# Fitting a minibinder to cellulose synthase

The surface this binder covers is a patch of beta strands and neighboring loops on a cellulose synthase from Burkholderiales, possibly just one domain of it. The strands mix greasy and polar side chains, and the loops are rich in proline and glycine.

The target sequence: MESIIQILKLNDLKSGVSRKTGNPYEMQDAECLLLKEDGSIDQVGVLQVPKSLRDKALPGVYTGSFALHSNFASRRIEAVLTDLTPVPPGTYGTPKAPNPAKQA

The starting design, a 73-residue minibinder: QNLEAYQEILYRIIAGDPNLKREYEEYEVVDVKEEDYKDGRFAYIFIVKKGSEEKKLELLFEGNSAKLREIPQ

In silico complex, binder last:
């Protein structure tokens, strides 16, 4: 299943060792807009970025591919990000933008 | 850093509300700050300009939505 998303920023990688299990962990999420096909905002939120996609998760607009995954610990079925396909600028309903100016 | 990207974000926010679009569509984003509030909410603070007029706009991310409001300079 696919959704149009805009990555606003990739948050810092969080890593450590679980005090309960002693196992290392890594977590990274991105601040995202979920877009409708007309480019308006459907929802906002944070999206966990799997390690395999960290190099692709730069700020920009994407078609995000998702798969359902059963969480081992919670037994909850969750949507997980499986791929990011970049979308050219201006593809989804962007209003007229002024030329970017150098910072004054 | 990337003001063009932030301008695009502003346009997407106001496109969904005719009152916001009428008020802010001619403003250009000239600066952005990120705010992490003590209660865990996240916001962008935009500095926007239309000619000599400068305004500060808060885009607050709360729950599954974002809300734009003008705040004092």
């Amino acid at each position: 299943m696919e959704s149009i998303i805009q990555i606003l920023k990739l948050n810092d990688l969080k890593s450590g060792v679980s005090r309960k299990t002693g196992n290392p962990y890594e977590m990274q999420d991105a601040e995202c807009l979920l877009l409708k096909e007309d480019g308006s905002i459907d929802q906002v939120g944070v999206l966990q970025v799997p390690k395999s996609l960290r190099d692709k998760a730069l700020p920009g607009v994407y078609t995000g591919s998702f798969a359902l995954h059963s969480n081992f610990a919670s037994r909850r079925i969750e949507a997980v990000l499986t791929d990011l396909t970049p979308v050219p600028p201006g593809t989804y309903g962007t209003p007229k933008a002024p030329n970017p100016a150098k910072q004054a | 850093q990337n003001l063009e990207a932030y301008q695009e974000i502003l346009y997407r926010i106001i496109a969904g509300d005719p009152n916001l679009k009428r008020e802010y569509e001619e403003y250009e984003v000239v600066d952005v700050k990120e705010e992490d509030y003590k209660d865990g909410r996240f916001a962008y603070i935009f500095i926007v300009k239309k000619g000599s007029e400068e305004k500060k706009l808060e885009l607050l991310f709360e729950g599954n939505s974002a809300k734009l409001r003008e705040i004092p300079q």

Every structure and binding effect described here is a computed prediction, not a measurement. Each round changes the parent, the best design so far. Changed residues always belong to the binder. The starting design has no reliable docked position, so it offers no contacts to describe.

## Round 1: E35V

Q: What happens when Glu35, in the binder's first strand, becomes valine?

A: Predicted binding stays about the same. Valine generally suits strands, but the binder still has no settled position. The parent stays.

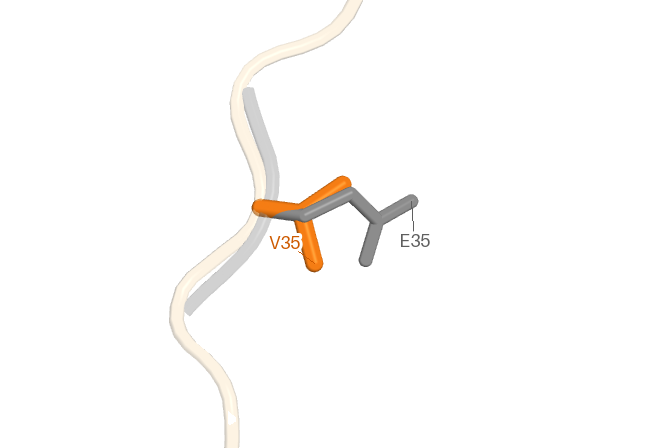
E35V has no target residue close enough to draw; in these close-ups, old side chains are gray, new ones orange and target residues blue. Each close-up shows one of several predicted models, with close polar atoms joined by dashes; only those that persist from model to model count as bonds in the text.

## Round 2: R12L, V30I, N64A

Q: Arg12 in the first helix becomes leucine, Val30 in the first strand isoleucine, and Asn64 in a loop alanine. Does a greasier binder help?

A: The trio is predicted to diminish binding and is dropped. With no trustworthy pose, contacts cannot explain why.

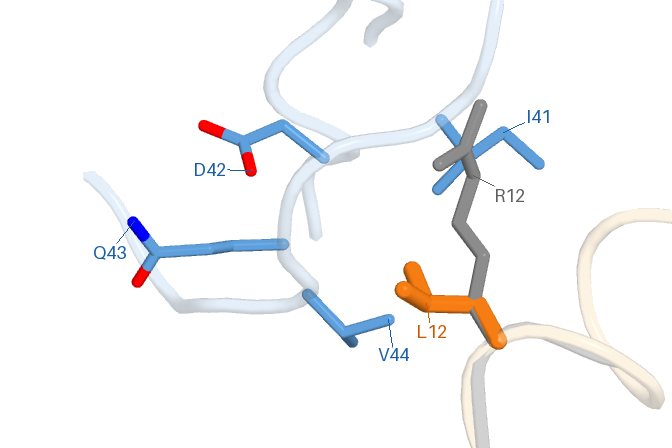
R12L with target Ile41, Asp42, Gln43 and Val44.

## Round 3: E34R, N64M, S65Y

Q: What about reversing the charge of Glu34 in the first strand, while enlarging the loop's Asn64 and the fourth strand's Ser65?

A: These changes are also predicted to diminish binding. The docking remains uncertain, no single change can be blamed, and the parent stays.

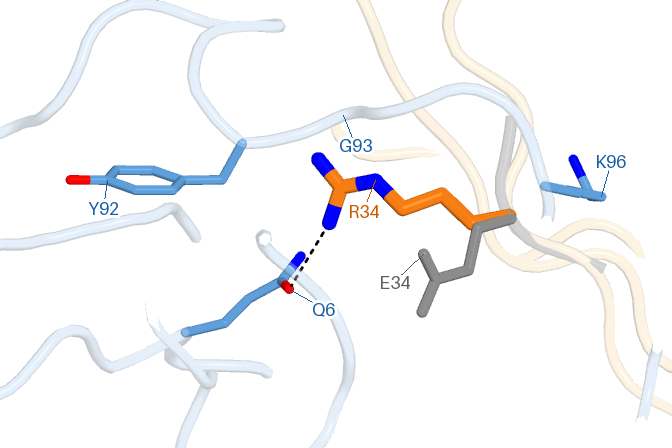
E34R with target Gln6, Tyr92, Gly93 and Lys96.

## Round 4: Y11M, E34L, F61I

Q: Nonaromatic, greasy side chains replace Tyr11 in the first helix, Glu34 in the first strand and Phe61 in the third. How do they fare?

A: Together they are predicted to diminish binding, so none is kept. Again there is no dependable interface to interpret.

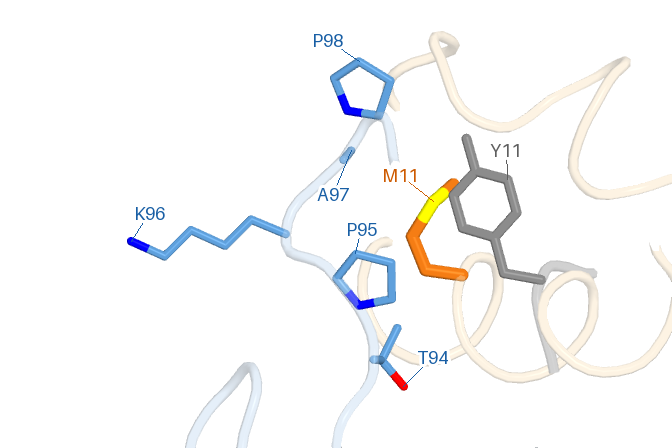
Y11M with target Thr94 through Pro98.

## Round 5: E28D

Q: Does it matter if Glu28, in the first strand, is shortened but keeps its charge?

A: Hardly: predicted binding is essentially unchanged, and the pose is still unresolved. The starting design remains the parent.

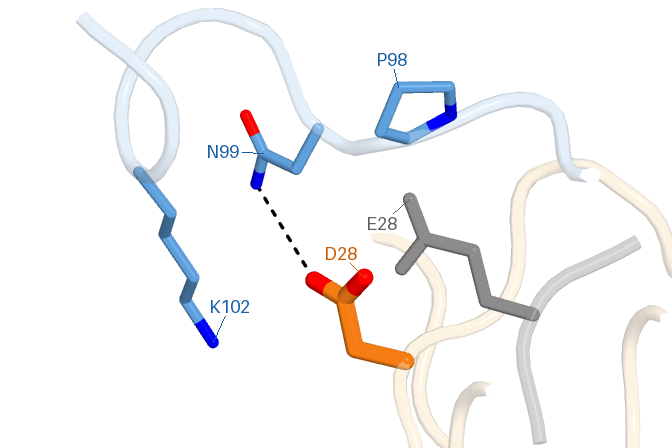
E28D with target Pro98, Asn99 and Lys102.

## Round 6: G16S, E34D, Y44F

Q: Gly16 in the first helix becomes serine, Glu34 shortens to aspartate, and Tyr44 in the second strand loses its hydroxyl. What follows?

A: The combination is predicted to boost binding and becomes the parent. A credible pose emerges, with Phe44 against the target's Leu8 and Asp34 grazing the target's Lys9. Ser16 makes no lasting contact. Phenylalanine may suit the greasy leucine better than tyrosine does, and serine may steady the helix, but the credit cannot be divided.

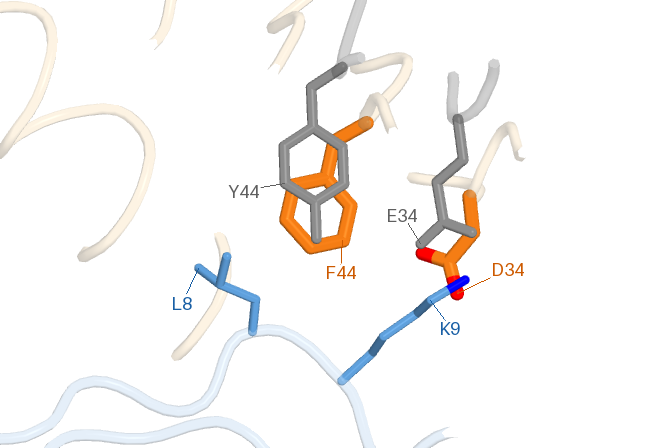
Y44F and E34D with target Leu8 and Lys9.

## Round 7: Y11D, E25A, E28D

Q: Tyr11 rests on the target's Ala97, and Glu25, in the second helix, on the target's Pro98. Glu28 has no regular partner. What if all three shrink?

A: This set is predicted to boost binding, and all three changes carry forward. None of the new side chains holds a steady contact, so contacts do not explain the gain. E28D alone made little difference earlier, though in a different parent.

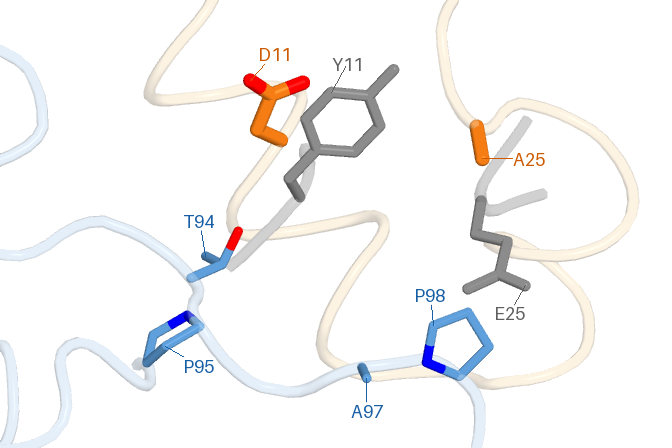
Y11D and E25A with target Thr94, Pro95, Ala97 and Pro98.

## Round 8: I9V

Q: Ile9, in the first helix, lies against the target's Gln6 and Leu8. Can valine, one carbon smaller, do the job?

A: The trim is predicted to diminish binding and is discarded. Val9 reaches the same partners, but the binder's Ala5 loses touch with the target's Pro59. Isoleucine's extra bulk probably helps seat the helix.

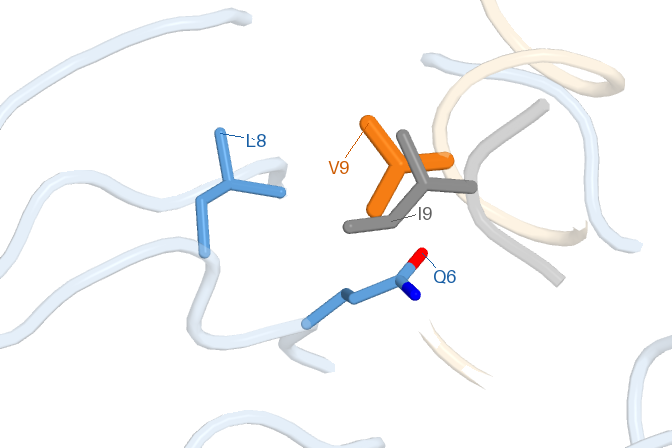
I9V with target Gln6 and Leu8.

## Round 9: R12K

Q: Arg12 hydrogen-bonds to the target's Gln6 and to the backbone of its Gly39 and Tyr92, while leaning on its Leu35 and Ile41. Is lysine an adequate substitute?

A: Lysine is predicted to diminish binding, so arginine stays. Of those partners, Lys12 keeps only Gln6 and Ile41. The binder shifts: its Asn64 gains a backbone hydrogen bond with target Val44, while its Ala5 leaves target Pro59 and its Ile9 leaves target Gln6. Charge alone seems insufficient, probably because lysine's single amine cannot bridge the loops as arginine's broad guanidinium group does.

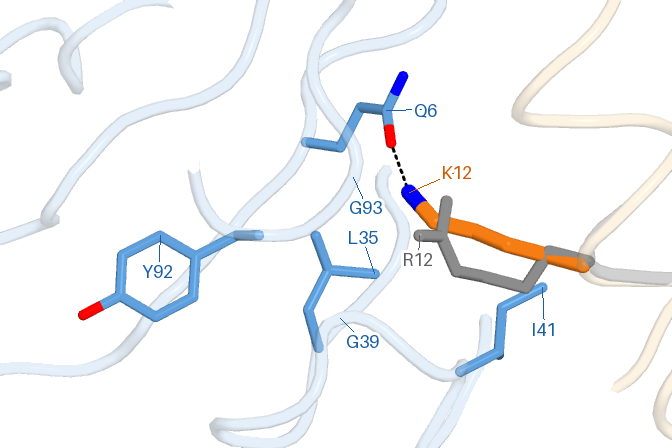
R12K with target Gln6, Leu35, Gly39, Ile41, Tyr92 and Gly93.

## Round 10: Y6F, R12Y, N64E

Q: Tyr6, in the first helix, touches the target's Pro59, Arg12 holds its hydrogen-bond network, and Asn64 just brushes the target's Val44. What do phenylalanine, tyrosine and glutamate do in their places?

A: They are predicted to diminish binding sharply and are rejected. The binder no longer docks reliably. Losing arginine is a plausible cause given round 9, though the other changes may contribute.

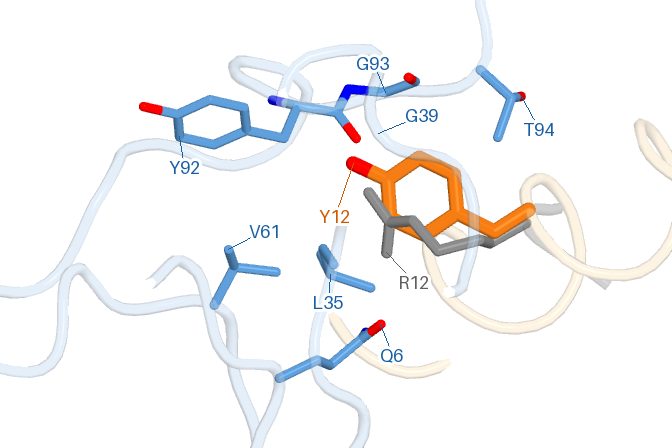
R12Y with target Gln6, Leu35, Gly39, Val61, Tyr92, Gly93 and Thr94.

## Round 11: L20G

Q: Leu20 sits in a binder loop with no consistent target contact. What does removing its side chain do?

A: This change is predicted to boost binding greatly, making a new parent. Gly20 has no steady contact either, so the reason is not evident. Glycine tolerates backbone angles that leucine disfavors, and it may let the loop turn more comfortably.

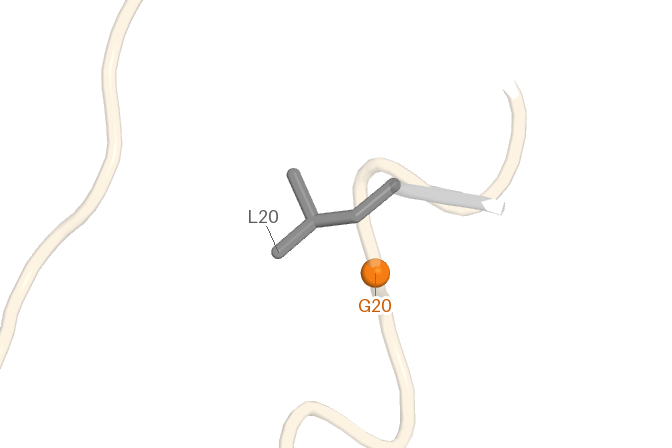
L20G, with no target residue near enough to draw.

## Round 12: F61S

Q: Phe61 presses on the target's Leu8 from the third strand. Can a small, polar serine stand in?

A: Serine is predicted to diminish binding severely, and the parent stays. The pose becomes uncertain, likely because Leu8 loses part of its hydrophobic cover.

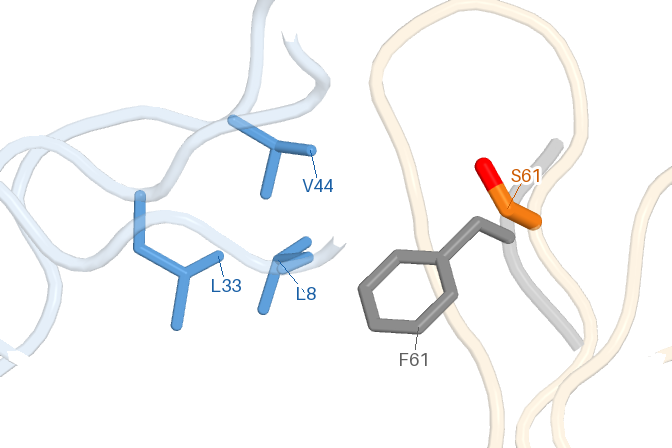
F61S with target Leu8, Leu33 and Val44.

## Round 13: F44A

Q: Phe44 also meets the target's Leu8. What if it is cut back to alanine?

A: The cut is predicted to diminish binding steeply and is not kept. No convincing pose remains, suggesting that a methyl group is too small here. A ring alone is no guarantee, however, since the starting design had tyrosine and no clear pose.

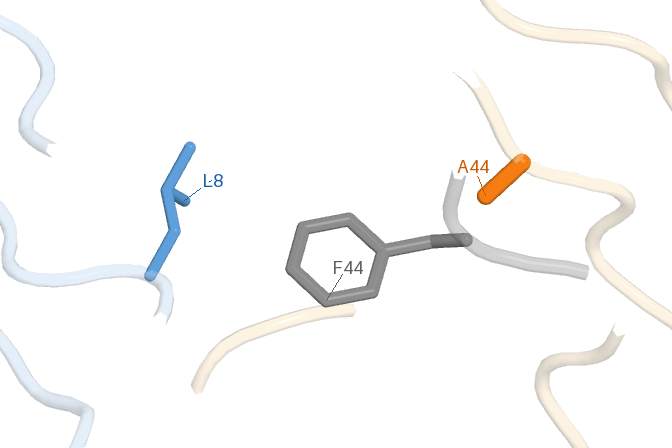
F44A with target Leu8.

## Round 14: R12Q

Q: Arg12 still links the target's Gln6, Gly39 and Tyr92 and lies along its Leu35 and Ile41. Can glutamine, a neutral hydrogen-bond donor, take over?

A: Glutamine is predicted to diminish binding by a wide margin, so the parent stands. The binder loses its defined position. As with lysine, the likely problem is the missing guanidinium group, and glutamine also lacks reach and charge.

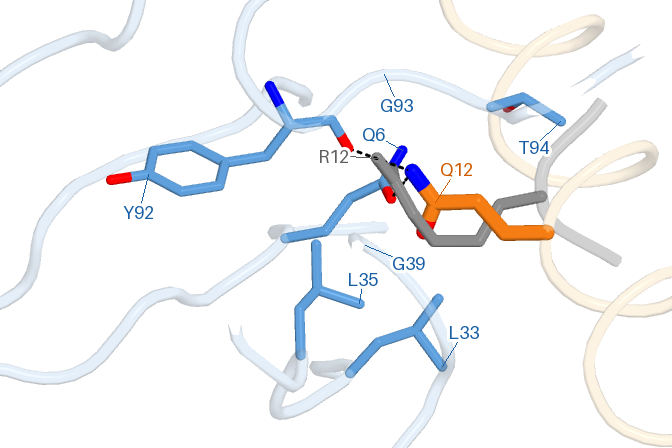
R12Q with target Gln6, Leu33, Leu35, Gly39, Tyr92, Gly93 and Thr94.

## Round 15: K21S, F46Y, E54L

Q: Lys21 in a loop, Phe46 in the second strand and Glu54 in the third have no steady target partners. What comes of serine, tyrosine and leucine there?

A: The group is predicted to diminish binding and is set aside. The replacements find no partners either, but a salt bridge that the parent makes between binder Asp34 and target Lys9 disappears. The effect is presumably indirect.

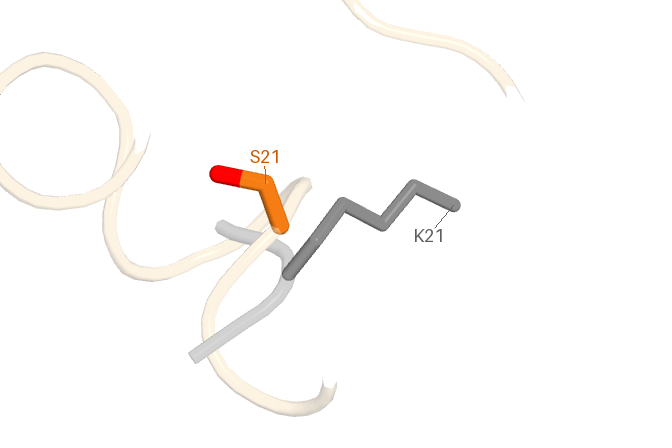
K21S, with no target residue within drawing range.

## Round 16: F61N

Q: Phe61 leans on the target's Leu8. How does asparagine, polar but larger than serine, fare in its place?

A: It too is predicted to diminish binding heavily and is dropped. Asn61 meets the target's Gln43 and Val44 instead, hydrogen-bonding to the Val44 backbone. The binder slides, and its first helix picks up contacts with target Leu8, Leu33 and Ile41 while losing target Pro59 and Gly90. The new contacts apparently cannot replace the ring's fit against Leu8.

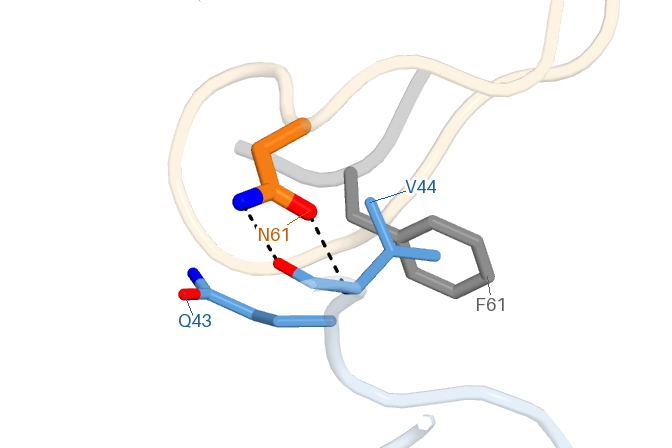
F61N with target Gln43 and Val44.

## Round 17: A5V, D11Y, A25E

Q: In this parent, Ala5 nestles against the target's Pro59, Asp11 rests on the target's Lys96, and Ala25 skims that same lysine. What if Ala5 grows to valine and the other two revert?

A: The three are predicted to diminish binding drastically, and the parent stays. The binder moves, putting Val5 against the target's Ile41 and Gln43, while Tyr11 and Glu25 hold no steady contact. Binder Tyr6 leaves target Pro59, binder Ile9 leaves target Gln6, and the Asp34 salt bridge breaks. Valine may crowd Pro59, but the reversions could matter too.

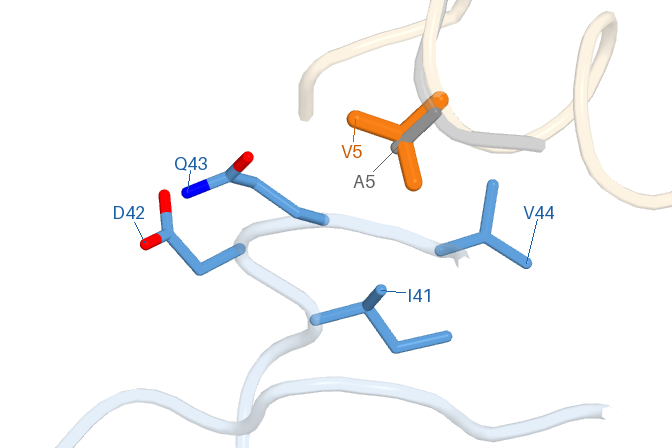
A5V with target Ile41, Asp42, Gln43 and Val44.

## The resulting design

The best design is the one from round 11, carrying Y11D, G16S, L20G, E25A, E28D, E34D and Y44F. It has a confidently modelled interface and is predicted to bind far better than the start.

Its sequence: QNLEAYQEILDRIIASDPNGKREYAEYDVVDVKDEDYKDGRFAFIFIVKKGSEEKKLELLFEGNSAKLREIPQ

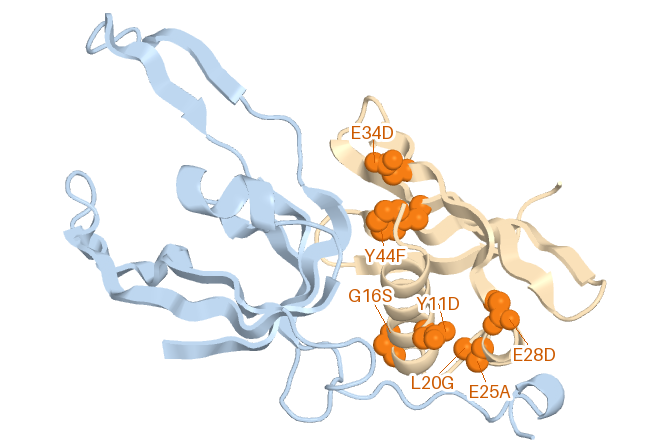
The final complex, with the target pale blue, the binder pale orange and side chains that differ from the start as orange spheres.

## What this target wants

The predictions favor hydrophobic cover for the target's Leu8, supplied by binder Phe44, Phe61 and Ile9. They also favor arginine at binder position 12, where it reaches the target's Gln6 and the backbone of its Gly39 and Tyr92. Single changes support each of these choices.

The surrounding contacts are less well tested. Binder Asp34 and Asp36 form salt bridges with the target's Lys9, and binder Phe42 lies against that lysine and target Glu31. Along the first helix, Ala5 and Tyr6 meet target Pro59, Glu4 touches target Pro89, and Glu8 hydrogen-bonds to the backbone of target Gly90. The same helix sets Asp11 against target Lys96 and Ala15 against target Pro95. Away from the interface, the predictions strongly prefer glycine to leucine at binder position 20.

They argue against replacing the binder's Arg12, even with lysine, against shrinking its Ile9 or Phe44, and against small polar residues in place of its Phe61.